Interviewer: The target is a reverse transcriptase RNase H-like domain-containing protein from Sesamum, possibly just one domain: MQRVHELKQVCNNLPKLAIPQDEDELVVYTDANDYRWAAVLMKKTTTGEEPCRYTGGLFTEQQAQMWHINEKEFFAVWKAFKKWPLFLLAKEFTLKVDNTNVKVFLKNKLESKIEKTCIIRWQAECQYYCYNIVVIKSHENVLADFLTRDGGI
The starting design is a 90-residue minibinder: SELEEAAERRRILLEEGERAIKYMAKKYGGPEEERLAAEAGLSAQKQKAFLRMMKEKFPDDEEAQFKANAYLEEFDKQDAAIAEVLRRNQ

Co-folded model of the target and the binder:
């Protein structure tokens, strides 16, 4: 109970204009559930991570019904990459996800006769970015997970 | 005020745009492109013209094409958002 209140207070008071500089290390967190997706852009400092931007949204009714959860989580990554080109296209960053199947969608050769056309297209577009994938535990993905629930954007 | 926030967002966008075109010039161009990027500076019109020139000059560089298009789309989205703020405050 107290931790949920503290997270809501942080989200409600997040700085609007934390602007990453060229020397800052960037970290992107993403998450999705059946109905919502979210992403957070962080800059890494010597004392921890500071939120810079966040985004998210609802899946359409058709997307929610037709897409597997792994596809929804990959969608969140693709949307985060597209949301912040001014930060993400020019430098290497770290992508943190709590789903190993996202790594498969990003890194493995995908069969066009098996995967949806959009999945193949998203993979191709993500290849223009330079990043390291770190698979984290769900309890380490607190802010992105919160934004997919009651803190929706 | 909402107008003051929009003005600050535009100023920041121009600075981000300057960094983006300098990056594009250095990564995909040469000394002439770096000079043109520096000349464009904080002018939104010149930044967009620079990105279009990069697309025309390097039509077979798929990476440059993708990034230039991504930057141009972002500029259009942010310009539209700023214009909407200005419209509803008239």
């Amino acid at each position: 109970m107290q931790r949920v209140h503290e997270l809501k207070q942080v989200c409600n008071n997040l700085p609007k204009l934390a602007i990453p500089q060229d020397e800052d290390e960037l970290v992107v967190y993403t998450d999705a559930n059946d109905y919502r997706w979210a992403a957070v852009l962080m800059k890494k400092t010597t004392t921890g991570e500071e939120p810079c931007r966040y985004t998210g949204g609802l899946f359409t009714e058709q997307q929610a019904q037709m897409w597997h959860i792994n596809e929804k989580e990959f969608f969140a990554v693709w949307k985060a990459f597209k949301k912040w080109p001014l930060f993400l296209l020019a430098k290497e960053f770290t992508l943190k996800v709590d789903n190993t199947n996202v790594k498969v969608f990003l890194k493995n050769k995908l069969e066009s006769k098996i995967e949806k056309t959009c999945i193949i297209r998203w993979q191709a577009e993500c290849q223009y970015y330079c990043y390291n994938i770190v698979v984290i535990k769900s309890h380490e993905n607190v802010l992105a997970d919160f934004l997919t629930r009651d803190g929706g954007i | 005020s909402e107008l003051e926030e929009a003005a600050e967002r535009r100023r920041i966008l121009l600075e981000e745009g300057e960094r983006a075109i300098k990056y594009m010039a250095k990564k995909y161009g040469g000394p002439e492109e770096e000079r043109l990027a520096a000349e464009a500076g904080l002018s939104a019109q010149k930044q967009k013209a620079f990105l279009r020139m990069m697309k025309e000059k390097f039509p077979d560089d798929e990476e440059a094409q993708f990034k230039a298009n991504a930057y141009l789309e972002e500029f259009d989205k942010q310009d539209a958002a700023i214009a909407e703020v200005l419209r509803r405050n008239q």
How does it sit?

Designer: Binder helices 1 and 4 meet the target's helical P85, L86, F87 and L89. Helix 1 also reaches target loop residues I19 and A90, and helix 4 reaches E125, Y128 and Y129. All structures and binding effects here are model predictions, not laboratory measurements.

Interviewer: Binder F66, in helix 4, rests against target L89, E125, Y128 and Y129. Does F to A at position 66 strengthen binding?

Designer: No, predicted binding weakens greatly. The mutant has no reliable placement, probably because a methyl group cannot fill the ring's space.

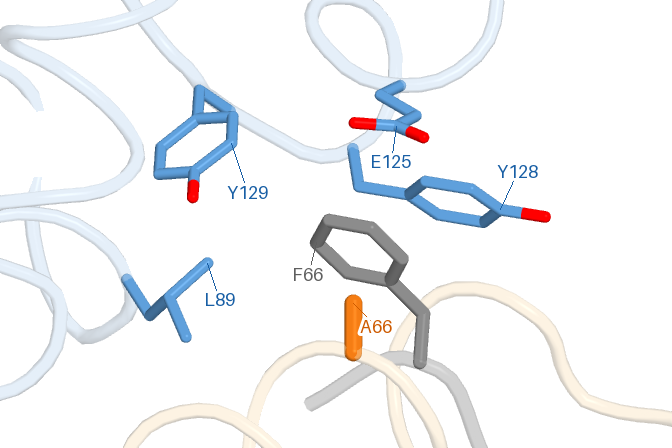
F to A at position 66, overlaid on the earlier pose near target L89, E125, Y128 and Y129, with the old side chain gray, the new orange and target residues blue. Only one of the repeated predictions is pictured each time, with dashes for its possible hydrogen bonds; some don't hold up in repeat predictions, and the text doesn't count them.

Interviewer: Binder K67 lies against target L89 and hydrogen-bonds to its backbone. Does V in its place, K to V at position 67, at least match the incumbent, our best so far?

Designer: No, it is predicted to fall far short. Docking becomes uncertain, perhaps because valine lacks both lysine's reach and its amino group.

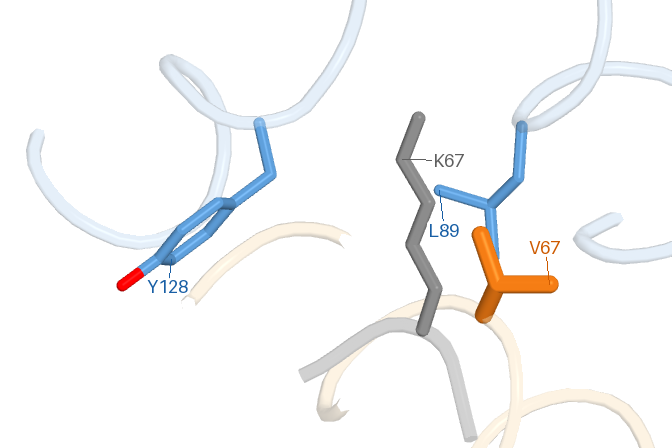
K to V at position 67, overlaid on the earlier pose near target L89 and Y128.

Interviewer: Is F to L at position 66, beside the target's tyrosines, likely to hurt?

Designer: Yes, badly, in the prediction. No convincing complex forms. Leucine is hydrophobic too, so the ring's size or flatness may matter.

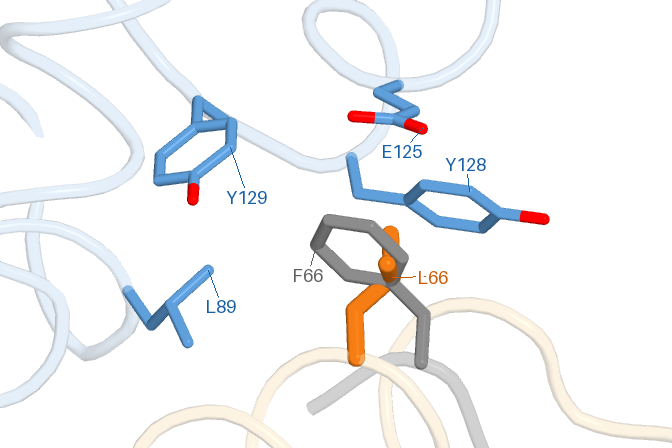
F to L at position 66, overlaid on the earlier pose near target L89, E125, Y128 and Y129.

Interviewer: Binder E16, in helix 1, contacts target L86 and F87. How does E to L at position 16 change affinity?

Designer: It is predicted to raise it, and this mutant becomes the incumbent. Leucine keeps both partners, probably sparing the cost of burying a charge against nonpolar side chains.

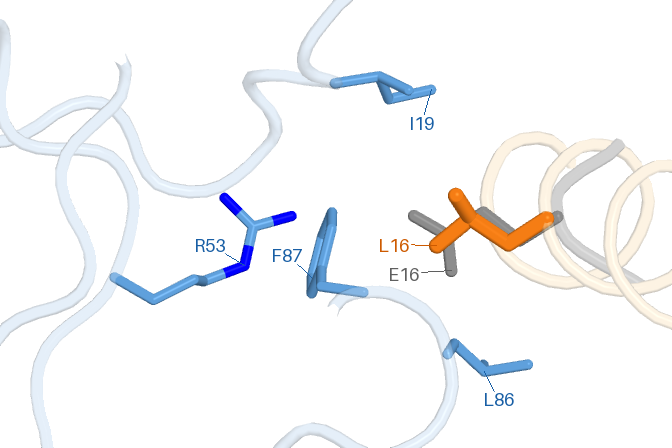
E to L at position 16, with target I19, R53, L86 and F87.

Interviewer: Binder A20 grazes target L86. Does A to P at position 20 damage the interface?

Designer: Yes, predicted binding suffers. Proline still grazes L86, and binder R19 gains target Q21 and D22, but binder I12 loses target I19 and binder L16 loses L86. Proline probably distorts helix 1.

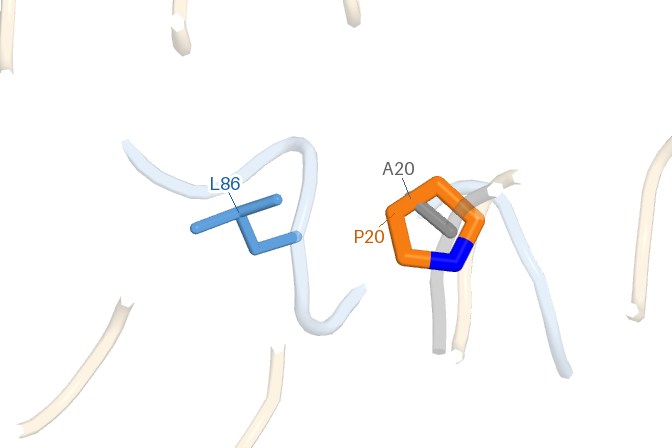
A to P at position 20, with target L86.

Interviewer: Binder E8, in helix 1, has no lasting target contact. Does E to I at position 8 strengthen binding?

Designer: No, modelled binding weakens. Isoleucine finds no steady partner either. Binder A70 gains target P85 while binder F75 loses target L86, but these distant shifts offer no clear explanation.

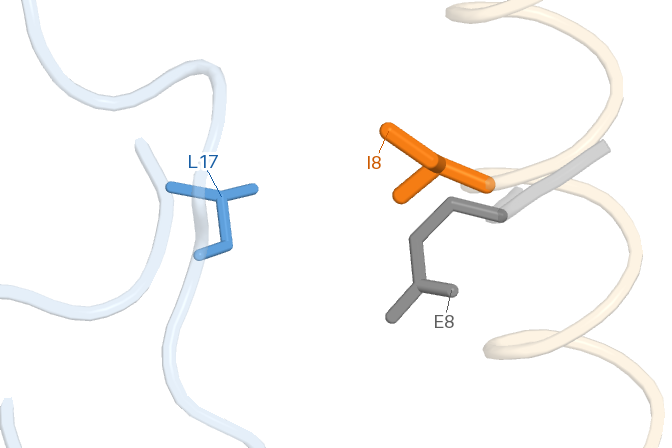
E to I at position 8, with target L17.

Interviewer: K to A at position 67 replaces the lysine bonded to target L89. Is that at least as good as the incumbent?

Designer: No, it falls far below in the prediction. Alanine only brushes L89, and binder E74 loses target P85. As with valine, the missing length and hydrogen-bond donor are likely causes.

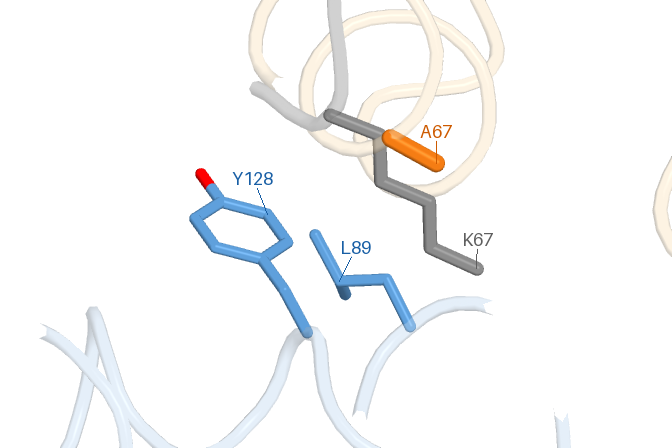
K to A at position 67, with target L89 and Y128.

Interviewer: In the incumbent, F66 touches target E125, Y128 and Y129. Should F to M at position 66 hurt?

Designer: Yes, a large loss is expected. The binder finds no dependable position. Flexible methionine apparently cannot replace a flat ring against the tyrosines.

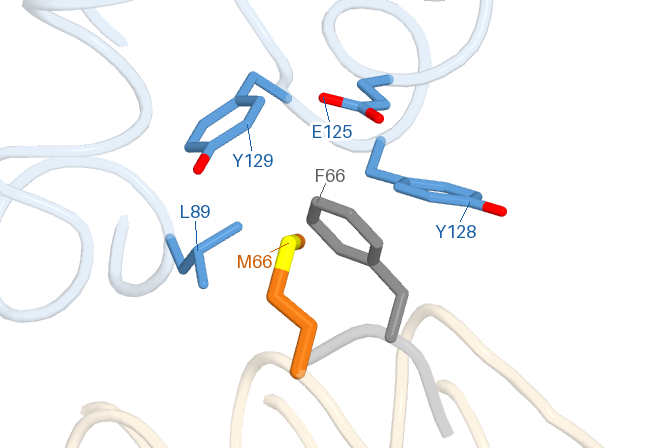
F to M at position 66, with target L89, E125, Y128 and Y129.

Interviewer: Binder E74, in helix 4, leans on target P85 and L86. What does E to S at position 74 do to affinity?

Designer: Predicted affinity stays about the same, so the incumbent remains. Serine keeps only L86, and binder K67 loses its hydrogen bond. New contacts may compensate: binder E15 meets target I19, and binder E73 forms a salt bridge with target K82.

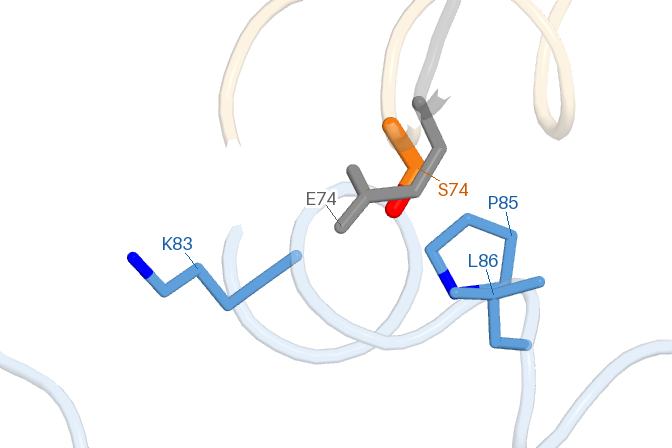
E to S at position 74, with target K83, P85 and L86.

Interviewer: Binder F75, next along, sits against target L86. Does F to R at position 75 damage the interface?

Designer: Yes, computed binding suffers. Arginine holds no steady contact, binder E74 loses L86, and K67's hydrogen bond goes, although binder E15 gains target I19 and binder A70 gains target P85. A charged group probably covers leucine poorly.

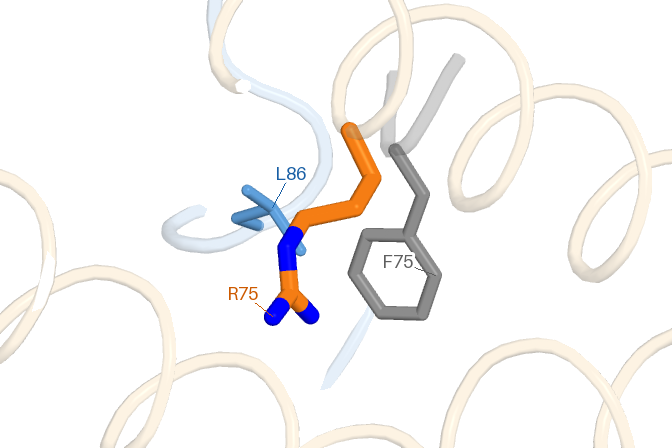
F to R at position 75, with target L86.

Interviewer: Binder I12, in helix 1, touches target I19. Does I to Y at position 12 bind more strongly than the incumbent?

Designer: Yes, stronger binding is predicted, and this becomes the incumbent, retaining L16. Tyrosine keeps I19, reaches target F87 and hydrogen-bonds to the backbone of target P20. Its larger ring and polar tip probably outweigh binder R19 losing its own P20 hydrogen bond and its salt bridge with target D22.

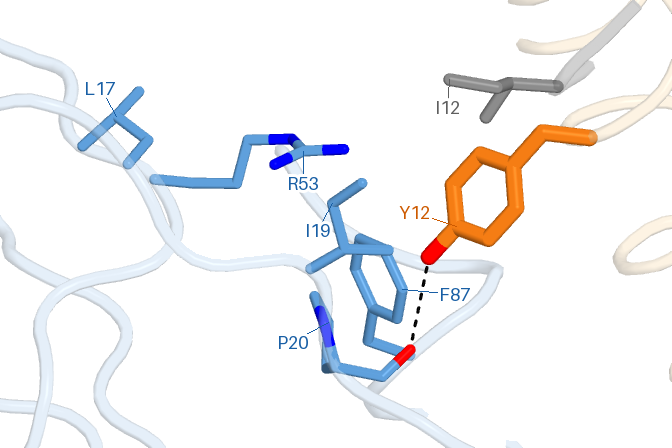
I to Y at position 12, with target L17, I19, P20, R53 and F87.

Interviewer: Binder Y23, in helix 1, contacts target L89 and A90 and hydrogen-bonds to L89's backbone. Does Y to W at position 23 keep up with the incumbent?

Designer: No, it is predicted to fall far short. Tryptophan only skims both residues, and neither it nor binder K67 bonds to L89, though binder R19 regains its salt bridge. The bulkier ring, lacking a hydroxyl, probably fits poorly.

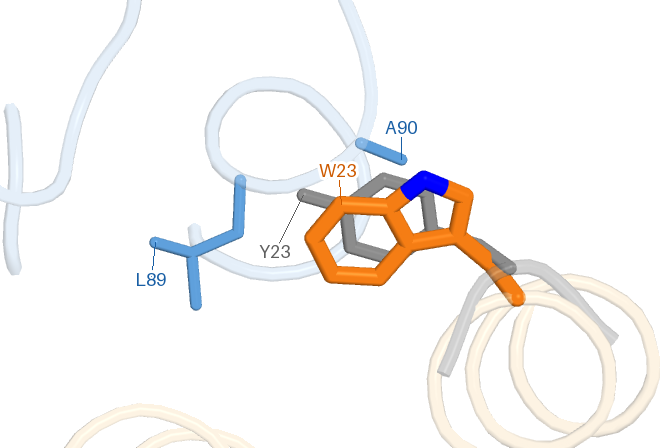
Y to W at position 23, with target L89 and A90.

Interviewer: Binder E63, in helix 4, lies against target Y128. Is E to D at position 63 likely to hurt?

Designer: Yes, the model expects it to. Aspartate still touches Y128 and R19's salt bridge returns, but binder Y12 and K67 lose their hydrogen bonds to the target backbone. The shorter side chain may shift how the binder sits.

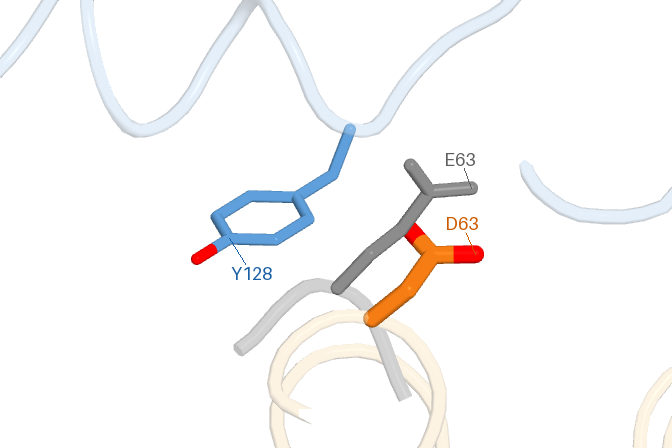
E to D at position 63, with target Y128.

Interviewer: Binder L13, in helix 1, brushes target L86. How does L to I at position 13 affect affinity?

Designer: It is predicted to leave it about unchanged, and the incumbent stays. Isoleucine brushes L86 too, and binder R19 pairs with target D22. Such a marginal contact probably accepts either shape.

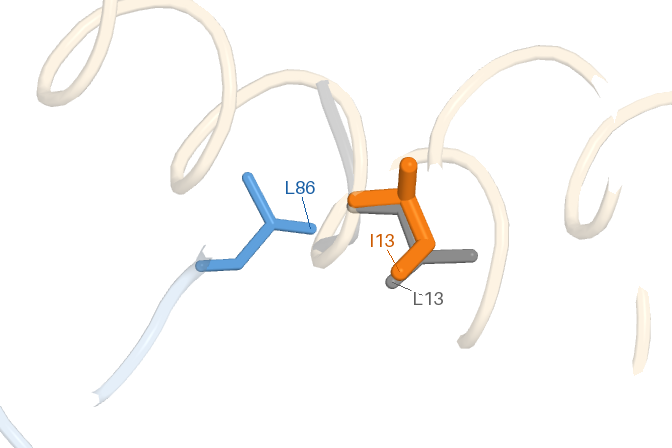
L to I at position 13, with target L86.

Interviewer: Does F to D at position 66, facing target E125, Y128 and Y129, damage the interface?

Designer: Yes, predicted binding suffers greatly. No trustworthy arrangement emerges. Like the other substitutions here, aspartate removes the ring, and it may also repel E125.

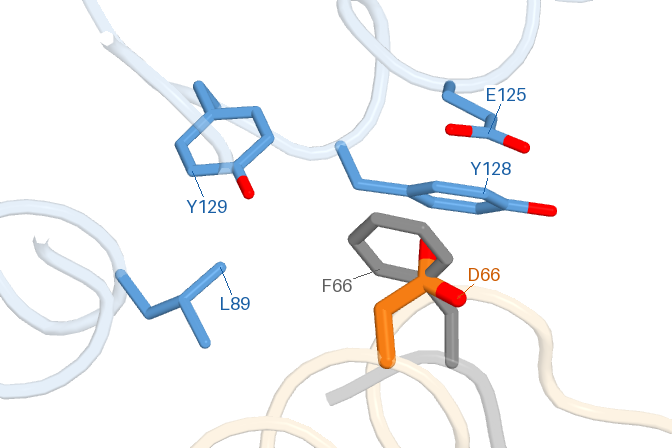
F to D at position 66, overlaid on the earlier pose near target L89, E125, Y128 and Y129.

Interviewer: Binder Q78, in helix 4, just reaches target L86. Does Q to W at position 78 strengthen binding?

Designer: No, computed binding weakens. Tryptophan's contact with L86 is equally faint, which leaves the loss unexplained.

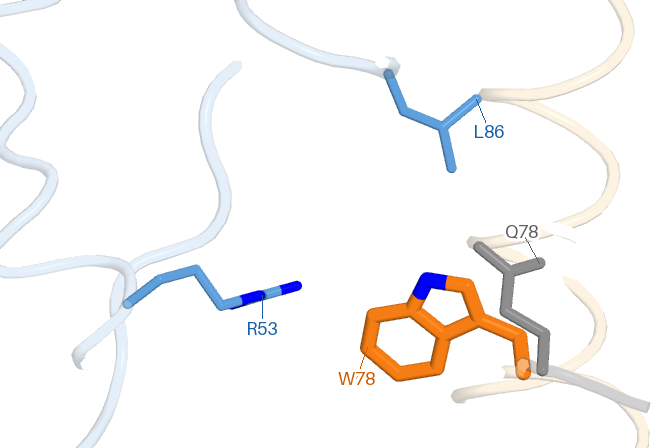
Q to W at position 78, with the old binder overlaid on the new pose near target R53 and L86.

Interviewer: Which design comes out best?

Designer: The one combining E to L at position 16 and I to Y at position 12. It has a confidently modelled interface and is predicted to bind far better than the start.
Its sequence is: SELEEAAERRRYLLELGERAIKYMAKKYGGPEEERLAAEAGLSAQKQKAFLRMMKEKFPDDEEAQFKANAYLEEFDKQDAAIAEVLRRNQ

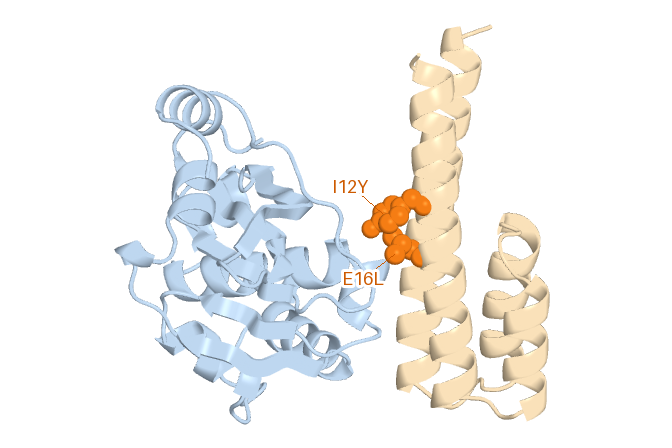
The whole final complex, with the target pale blue, the binder pale orange and the changed side chains as orange spheres.

Interviewer: What does this target want from a binder?

Designer: The predictions favor nonpolar cover for target L86 and F87, from binder L16 and F75, with Y12 linking F87 to the target's I19 and P20. Binder Y71 also covers target P85, L86 and L89, though no substitution tests it.

They favor phenylalanine at binder position 66 and glutamate at 63 against target Y128, with tyrosine at 23 and lysine at 67 reaching target L89's backbone. Positions 13 and 74 tolerate isoleucine and serine, respectively.

They argue against removing the ring at 66, shortening 63 or 67, or placing tryptophan at 23, charge at 16 or 75, or proline at 20. Hydrophobic additions that gain no firm contact, as at 8 and 78, also lower predicted binding.